Sidechain by sidechain: a nanobody against tRNA-dihydrouridine synthase B

The target, tRNA-dihydrouridine synthase B from Bacteroidota (possibly a single domain of it): MVGRASFGTPWIFREIKHYLETGEELPKEPFSWYLDVLKQQINQSVNRLDERRGILHSRRHLAATPLFKGIPDFKSTRIAMLRANTMDELFEIMDGIEEKFGLR

The starting nanobody: QVQLQESGGGLVQAGGSLRLSCTTSGLDLDNANLSWFRQAPGEEREFVGAIIWSSGATDYADSVKGRFTISRDNAKNTFYLQMNSLKTEDTAVYYCAAVDIRRFLLGRPRAYWGQGTQVTVSS

In silico complex, binder last:
């Protein structure tokens, strides 16, 4: 059962498990893979609670995630994500990040 | 210096229960992923489950879901593996392990392992 404690790094169990099993880190997945995992976590929060509370709780994941670390000129996009009030609004911003910042 | 010490292993009948403990020292628990692994003779180590200390979030291998529960005690710097409905297939040496999440995310991972405790499930 995934609890609230995976904020910002929902993939971390899989990656640490692999490291402990093999002594090596997994090859990094594409940016879109990690973004999709974060979107799934947001969707689960919305389904478990409701859209308003699920989006508010998801701001913790957005604030804690290292996924966007080091992207130049990201501040306004981060603010837009944190101000989004619906899943559709939030996901539209998120889906545009890869192209907007040239992340492939 | 980080140290992990398992205890609570022993002999138990199938269908029984056993609780393992892993006491930690020298570890920054607020940033720790703490895991249980097991190894039967002639086999590779197998992941059992993990807990993120700060949040209490857990993850389990499919083979133990619903039977095993991981928990923690802040006052004792100890996390536990509660094993219920034990099967002969659960017979193994059980190890606890730790990884500092911040080091992991910075690309400088380091693993710490305990010495292991034997669990034997008899039919």
């Amino acid at each position: 059962m995934v609890g609230r404690a995976s904020f910002g790094t929902p993939w971390i169990f899989r990656e640490i498990k692999h490291y402990l099993e093999t002594g090596e880190e997994l090859p990094k997945e594409p940016f879109s893979w990690y973004l999709d995992v974060l979107k799934q976590q947001i969707n689960q929060s919305v389904n478990r609670l409701d859209e308003r509370r699920g989006i508010l709780h998801s701001r913790r994941h957005l604030a804690a995630t290292p996924l966007f670390k080091g992207i130049p000129d990201f501040k306004s996009t981060r603010i837009a994500m944190l101000r989004a009030n619906t899943m559709d609004e939030l996901f539209e911003i998120m889906d545009g990040i890869e192209e907007k910042f040239g992340l492939r | 210096q980080v140290q992990l010490q398992e205890s609570g292993g022993g002999l138990v009948q199938a269908g029984g229960s056993l609780r393992l403990s892993c006491t930690t020292s020298g570890l920054d628990l607020d940033n720790a992923n703490l895991s249980w692994f097991r190894q039967a003779p002639g086999e590779e180590r197998e992941f059992v489950g993990a807990i993120i200390w700060s949040s209490g979030a857990t993850d389990y291998a499919d083979s133990v879901k619903g039977r095993f529960t991981i928990s923690r005690d802040n006052a004792k710097n100890t996390f536990y593996l509660q094993m219920n409905s034990l099967k002969t297939e659960d017979t193994a040496v059980y190890y606890c392990a730790a990884v500092d999440i911040r080091r992991f995310l910075l690309g400088r991972p380091r693993a710490y392992w305990g010495q292991g405790t034997q669990v034997t499930v008899s039919s």

The site centers on a target helix that presents Ile12, Phe13, Ile16, Tyr19 and Leu20, with charged Glu15, Lys17 and Glu21 among them and loops nearby. At the start, the nanobody's CDR2 gathers around Phe13, its CDR3 lies along the helix from Ile12 to Leu20, and framework residues Phe37, Phe47 and Trp113 meet the stretch from Lys17 to Glu21. Residues are numbered sequentially along each chain, not by an antibody scheme.

Nothing here has been measured: every structure and every effect is a computed prediction. Each step mutates the parent, meaning the best design up to that point.

Step 1. With tryptophan in place of Asp59 in CDR2, the nanobody is predicted to bind about as tightly as the parent. The aspartate touches the target's Phe13, while the larger indole also reaches Arg14 and Lys17, and the binder's Ala111 picks up a contact with Tyr19. Aromatic rings can sit well against long basic side chains, but that may only make up for removing a negative charge near them. The parent stays.

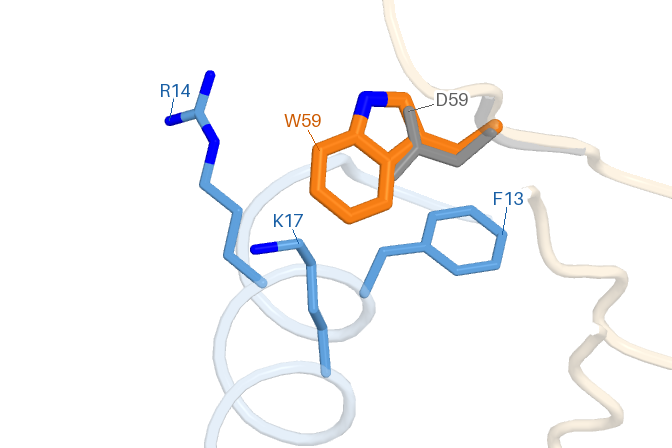
Tryptophan in place of Asp59 beside target Phe13, Arg14 and Lys17, with the old side chain in gray, the new one in orange and target residues in blue. Here and below, any dashes link polar atoms that lie close in one sampled model; the description keeps to bonds found in a majority of the models.

Step 2. Proline in place of Phe104 in CDR3 presumably makes the nanobody a poorer binder than the parent. The phenylalanine lies across the target helix, against Ile12, Glu15, Ile16 and Tyr19. The mutant has no reliable modelled pose, so its contacts cannot be read. Proline offers much less surface and restricts the backbone, and either could undermine this part of the loop. Phe104 is retained.

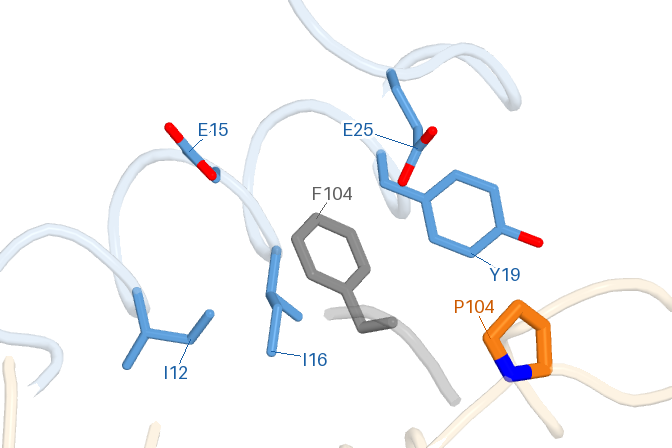
Proline in place of Phe104, laid onto the parent's pose, with target Ile12, Glu15, Ile16, Tyr19 and Glu25.

Step 3. Tryptophan in place of Asp59, now paired with leucine in place of Arg110 in CDR3, likely leaves complex formation about where it was. In the parent, Asp59 meets the target's Phe13 and Arg110 only grazes Tyr19. The double mutant cannot be placed with confidence, so the tie is hard to interpret structurally. Neither mutation is carried forward.

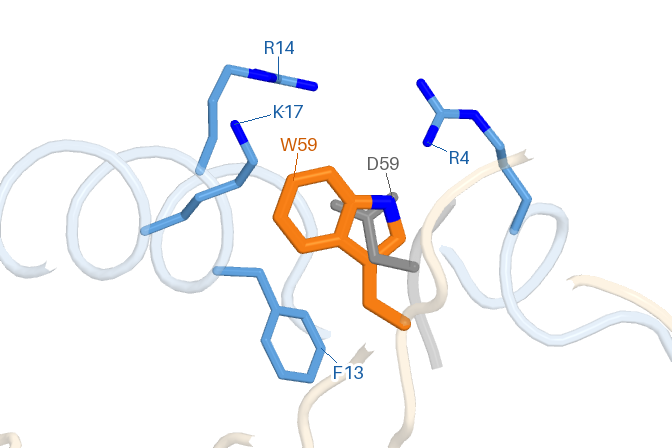
Tryptophan in place of Asp59 in the double mutant, with target Arg4, Phe13, Arg14 and Lys17.

Step 4. The mutant with tryptophan in place of Phe104 and methionine in place of Leu105 should bind the target more avidly than the parent. Trp104 keeps the phenylalanine's partners, extends to the target's Glu25 and forms a hydrogen bond with Glu15, which the indole NH can offer and a phenyl ring cannot. Leu105 rested on Ile12, whereas the longer, flexible Met105 reaches the target's Trp11, Pro66, Leu67 and Lys69. The pose shifts, and the binder's Pro109 gives up its backbone hydrogen bond to Tyr19. The new contacts plausibly outweigh that loss, though the credit cannot be divided between the mutations. Both enter the new parent.

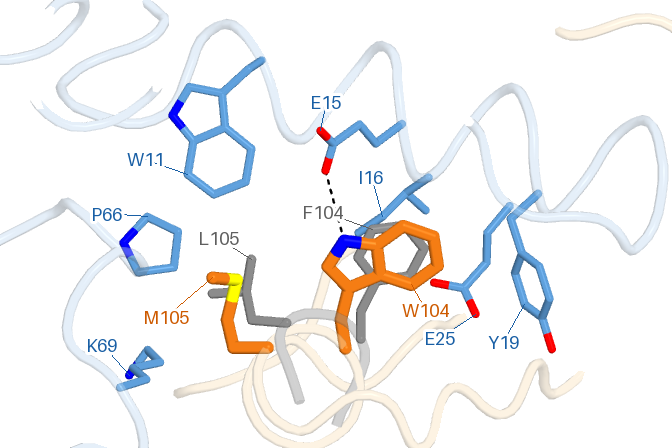
Tryptophan in place of Phe104 and methionine in place of Leu105, with the old binder laid onto the new pose, among target Trp11, Glu15, Ile16, Tyr19, Glu25, Pro66 and Lys69.

Step 5. With phenylalanine in place of Ser35 in CDR1, predicted affinity stands far below the parent's. The serine makes only slight contact with the target's Leu20, and the mutant yields no trustworthy pose. A light contact need not mean there is room to spare: a phenyl ring here may crowd the target helix or the nanobody's own neighboring side chains. The serine stays.

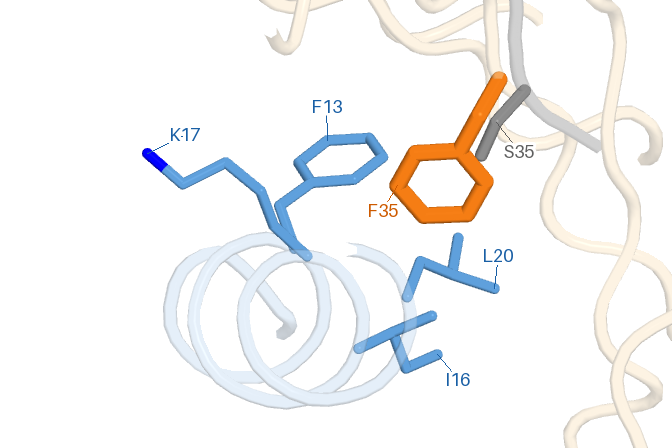
Phenylalanine in place of Ser35, with target Phe13, Ile16, Lys17 and Leu20.

Step 6. With tryptophan in place of Ala57 in CDR2, the target is expected to be bound better than by the parent. The alanine reaches only the target's Phe13. The tryptophan keeps that contact and spreads onto loop residues Gly8, Thr9 and Thr65 and helical Ala64, while the binder's Met105 loses touch with Pro66. These new partners are small, and they probably leave a shallow surface that a broad, flat ring can cover. Trp57 joins the parent.

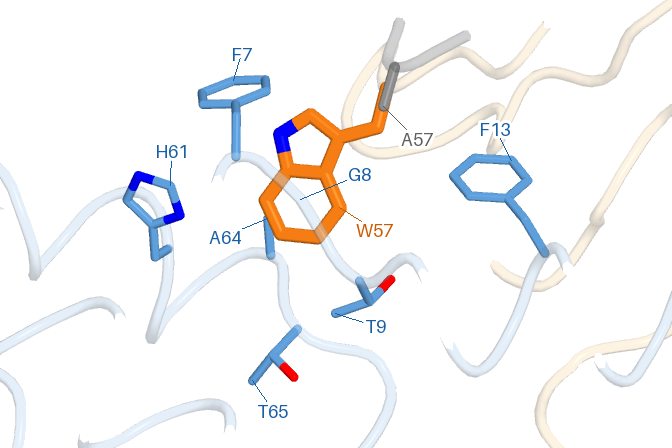
Tryptophan in place of Ala57, with target Phe7, Gly8, Thr9, Phe13, His61, Ala64 and Thr65.

Step 7. After phenylalanine goes in place of Ala50 in CDR2, the nanobody is predicted to bind far less tightly. Like Ala57 before it, Ala50 touches the target's Phe13, but this mutant does not settle into a dependable pose. The likely difference is space: the methyl group at position 50 may already fill what room there is beside the target's ring. The mutation is dropped.

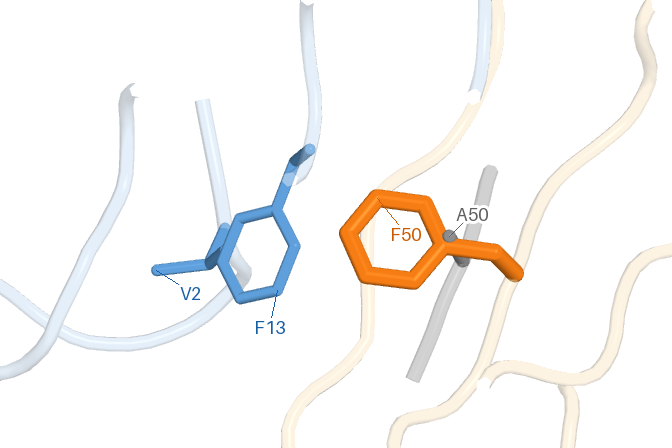
Phenylalanine in place of Ala50, with target Val2 and Phe13.

Step 8. Asparagine in place of Asp100 in CDR3 presumably leaves the nanobody on par with the parent as a binder. Neither side chain makes a lasting contact with the target. Elsewhere, the binder's Arg102 comes close to the like-charged target Lys69, and Trp104 loses its contact with Glu25. Both sound unfavorable, yet neither shows up in the overall prediction. The parent keeps Asp100.

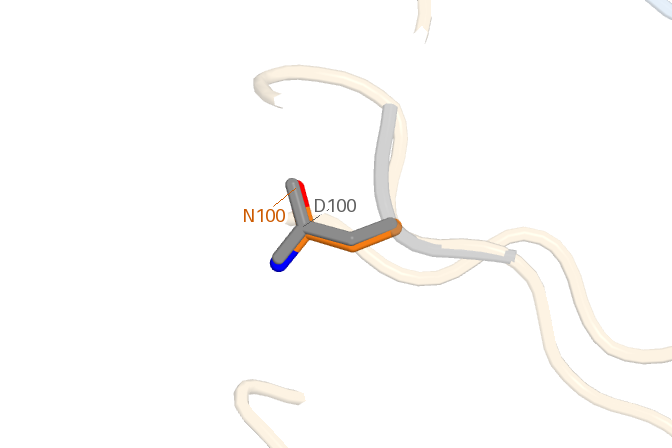
Asparagine in place of Asp100, with no target residue close enough to be drawn.

Step 9. Serine in place of Asn33 in CDR1, together with glycine in place of Ala111 in CDR3, likely disfavors complex formation. Asn33 sits against the target's Ile16, which the shorter serine only skims. Position 111 stays at the fringe of Tyr19 and Leu20 with either residue. Thinner cover over Ile16 could explain the decline, but so could a looser CDR3 backbone with glycine, and this step cannot separate them. Neither is kept.

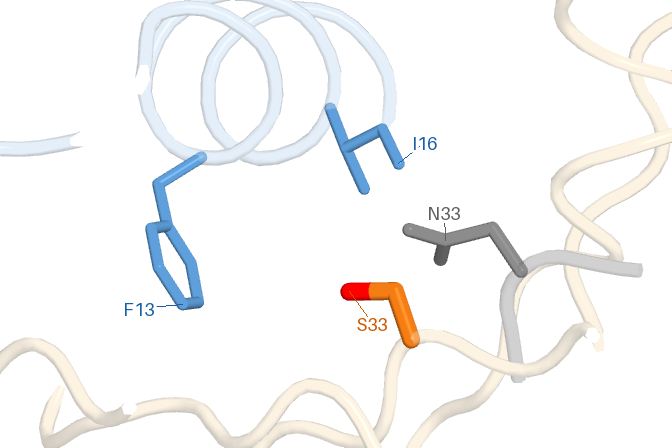
Serine in place of Asn33, with target Phe13 and Ile16.

Step 10. The mutant with serine in place of Ala97, at the base of CDR3, should bind much as the parent does. The alanine's contact with the target's Leu20 fades to a light touch. The binder's Phe37, Val99 and Trp113 also meet that leucine, which may be why one small residue can turn polar at little cost. Ala97 remains.

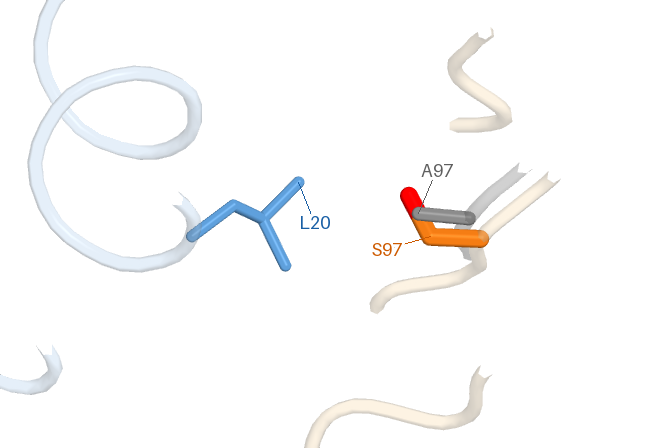
Serine in place of Ala97, with target Leu20.

Step 11. With aspartate in place of Thr58 in CDR2, computed affinity stands roughly level with the parent's. Both residues only brush the target's Phe13. Although it lies between Trp57 and Asp59, which both engage that ring, this side chain probably points away from the interface, where a charge is easily accommodated. The parent is unchanged.

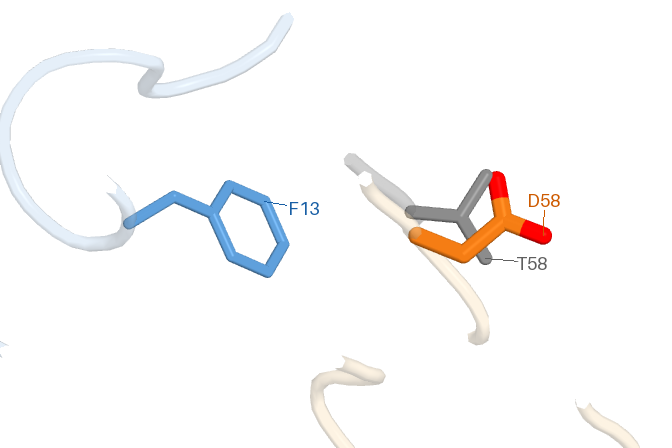
Aspartate in place of Thr58, with target Phe13.

Step 12. With tyrosine in place of Asn31 in CDR1, the target is expected to be bound far worse than by the parent. The asparagine lies against the target's Lys69 and hydrogen-bonds to it, and the mutant's position on the target is uncertain. Tyrosine can form hydrogen bonds too, but its hydroxyl sits at the end of a long, rigid ring and probably cannot reproduce the compact amide's geometry. Asn31 stays.

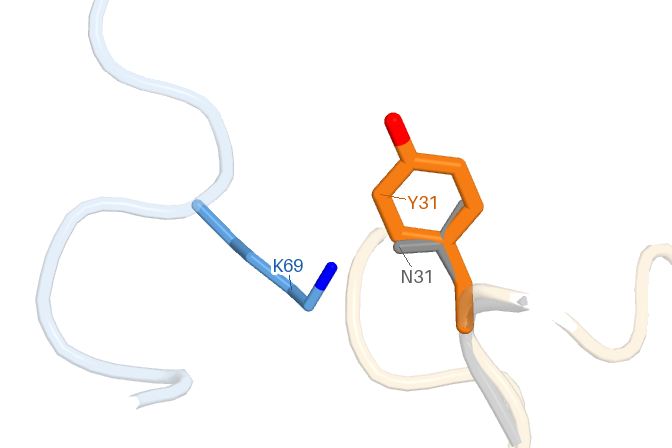
Tyrosine in place of Asn31, laid onto the parent's pose, with target Lys69.

Step 13. With aspartate in place of Asn31 and isoleucine in place of Val99 in CDR3, the nanobody is predicted to bind far less tightly. An aspartate might seem a natural partner for the target's Lys69, but Asp31 loses that contact and just grazes Gly3. Ile99 meets the same target residues as the valine: Ile16, Tyr19 and Leu20. Meanwhile, Trp57 slips off the target's Gly8 and Trp104 off Glu25. The lost hydrogen bond would fit with step 12, though isoleucine's extra carbon could also be nudging the interface out of register. Both mutations are discarded.

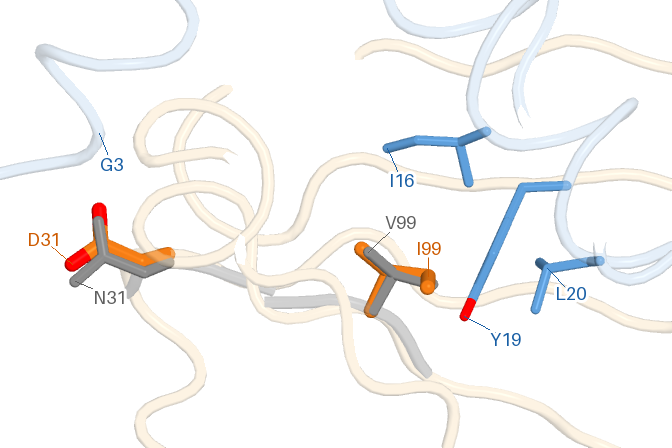
Isoleucine in place of Val99 and aspartate in place of Asn31, with the old binder laid onto the new pose, and target Gly3, Ile16, Tyr19 and Leu20.

Step 14. Phenylalanine in place of Ile52 in CDR2 presumably makes the nanobody a far inferior binder. Locally it looks like a gain, since the ring keeps the isoleucine's contact with the target's Phe13 and adds Ile12. But over in CDR3, Trp104 loses its hydrogen bond to Glu15 and its contact with Glu25, and Met105 parts from Trp11. The added bulk seems to disturb the fit of the neighboring loop. Ile52 is retained.

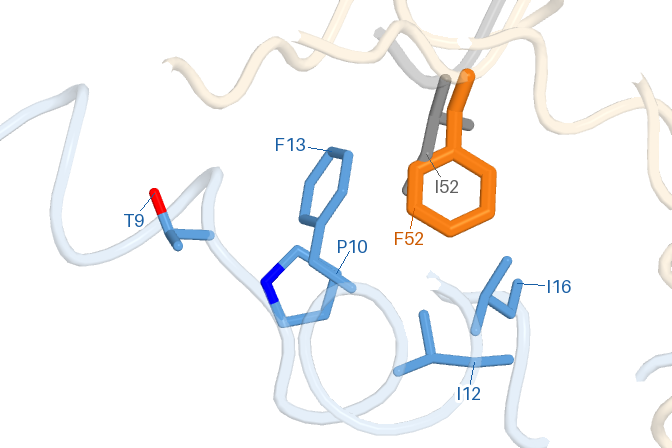
Phenylalanine in place of Ile52, with target Thr9, Pro10, Ile12, Phe13 and Ile16.

Step 15. Methionine in place of Ala50 likely disfavors complex formation, and strongly. Where the alanine rests against the target's Phe13, the methionine mutant gives no convincing pose. A flexible chain fares as poorly here as the rigid ring of step 7, which suggests that size itself is the problem. The alanine stays.

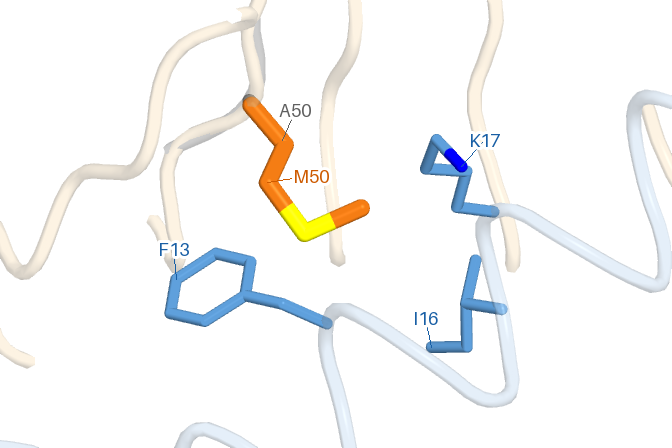
Methionine in place of Ala50, laid onto the parent's pose, with target Phe13, Ile16 and Lys17.

Step 16. The mutant with leucine in place of Ile101 in CDR3 should bind more avidly than the parent. Both residues contact the target's Ile12 and Lys69, and the only other change is that Trp104 no longer meets Glu25, so the contacts do not account for the gain. Leucine branches one carbon farther from the backbone, which may ease its fit or suit the loop's shape. Leu101 is carried forward.

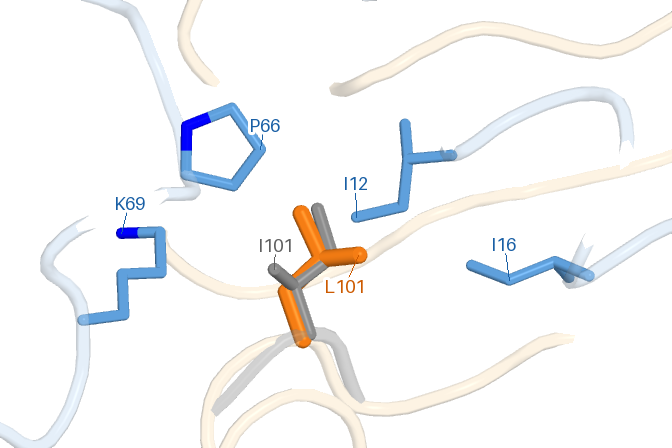
Leucine in place of Ile101, with target Ile12, Ile16, Pro66 and Lys69.

The best design overall carries Trp57, Leu101, Trp104 and Met105. It is predicted to bind far better than the starting nanobody, with moderate confidence in the modelled interface.

Its sequence: QVQLQESGGGLVQAGGSLRLSCTTSGLDLDNANLSWFRQAPGEEREFVGAIIWSSGWTDYADSVKGRFTISRDNAKNTFYLQMNSLKTEDTAVYYCAAVDLRRWMLGRPRAYWGQGTQVTVSS

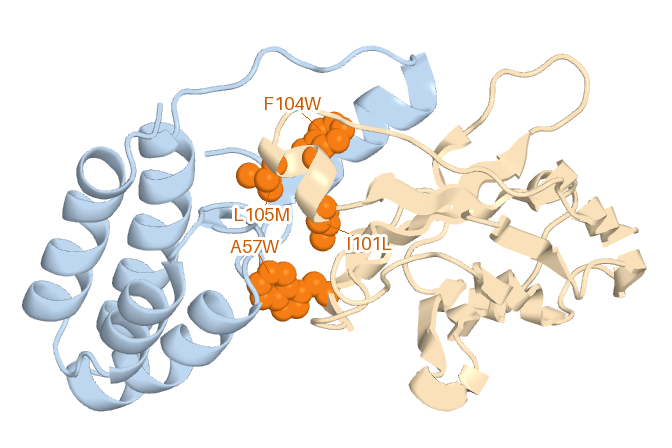
The whole final complex, with the target in pale blue, the nanobody in pale orange and side chains that differ from the start as orange spheres.

So what does this target want? The predictions favor a largely nonpolar cover over its helix, extended onto the neighboring loops. Tryptophan at binder position 57 links the target's Phe13 to the patch formed by Phe7, Gly8, Thr9, His61, Ala64 and Thr65. Tryptophan at 104 spans Ile12, Ile16 and Tyr19 and hydrogen-bonds to Glu15, and it is favored as a pair with a flexible methionine at 105, which reaches Trp11, Leu67 and Lys69. Leucine suits position 101, between Ile12 and Lys69, and asparagine at 31 gives that lysine a compact polar partner. Val99 and the framework aromatics Phe37, Phe47 and Trp113 cover the helix from Ile16 to Glu21.

The predictions also favor small residues at binder positions 35 and 50, and isoleucine over an aromatic ring at 52. They argue against proline at 104, tyrosine at 31, and the paired mutations tried at 31 and 99 and at 33 and 111. The substitutions tried at 58, 59, 97, 100 and 110 make little predicted difference. Extra bulk appears to help where it reaches open target surface, and is best avoided where the nanobody already sits close against the helix.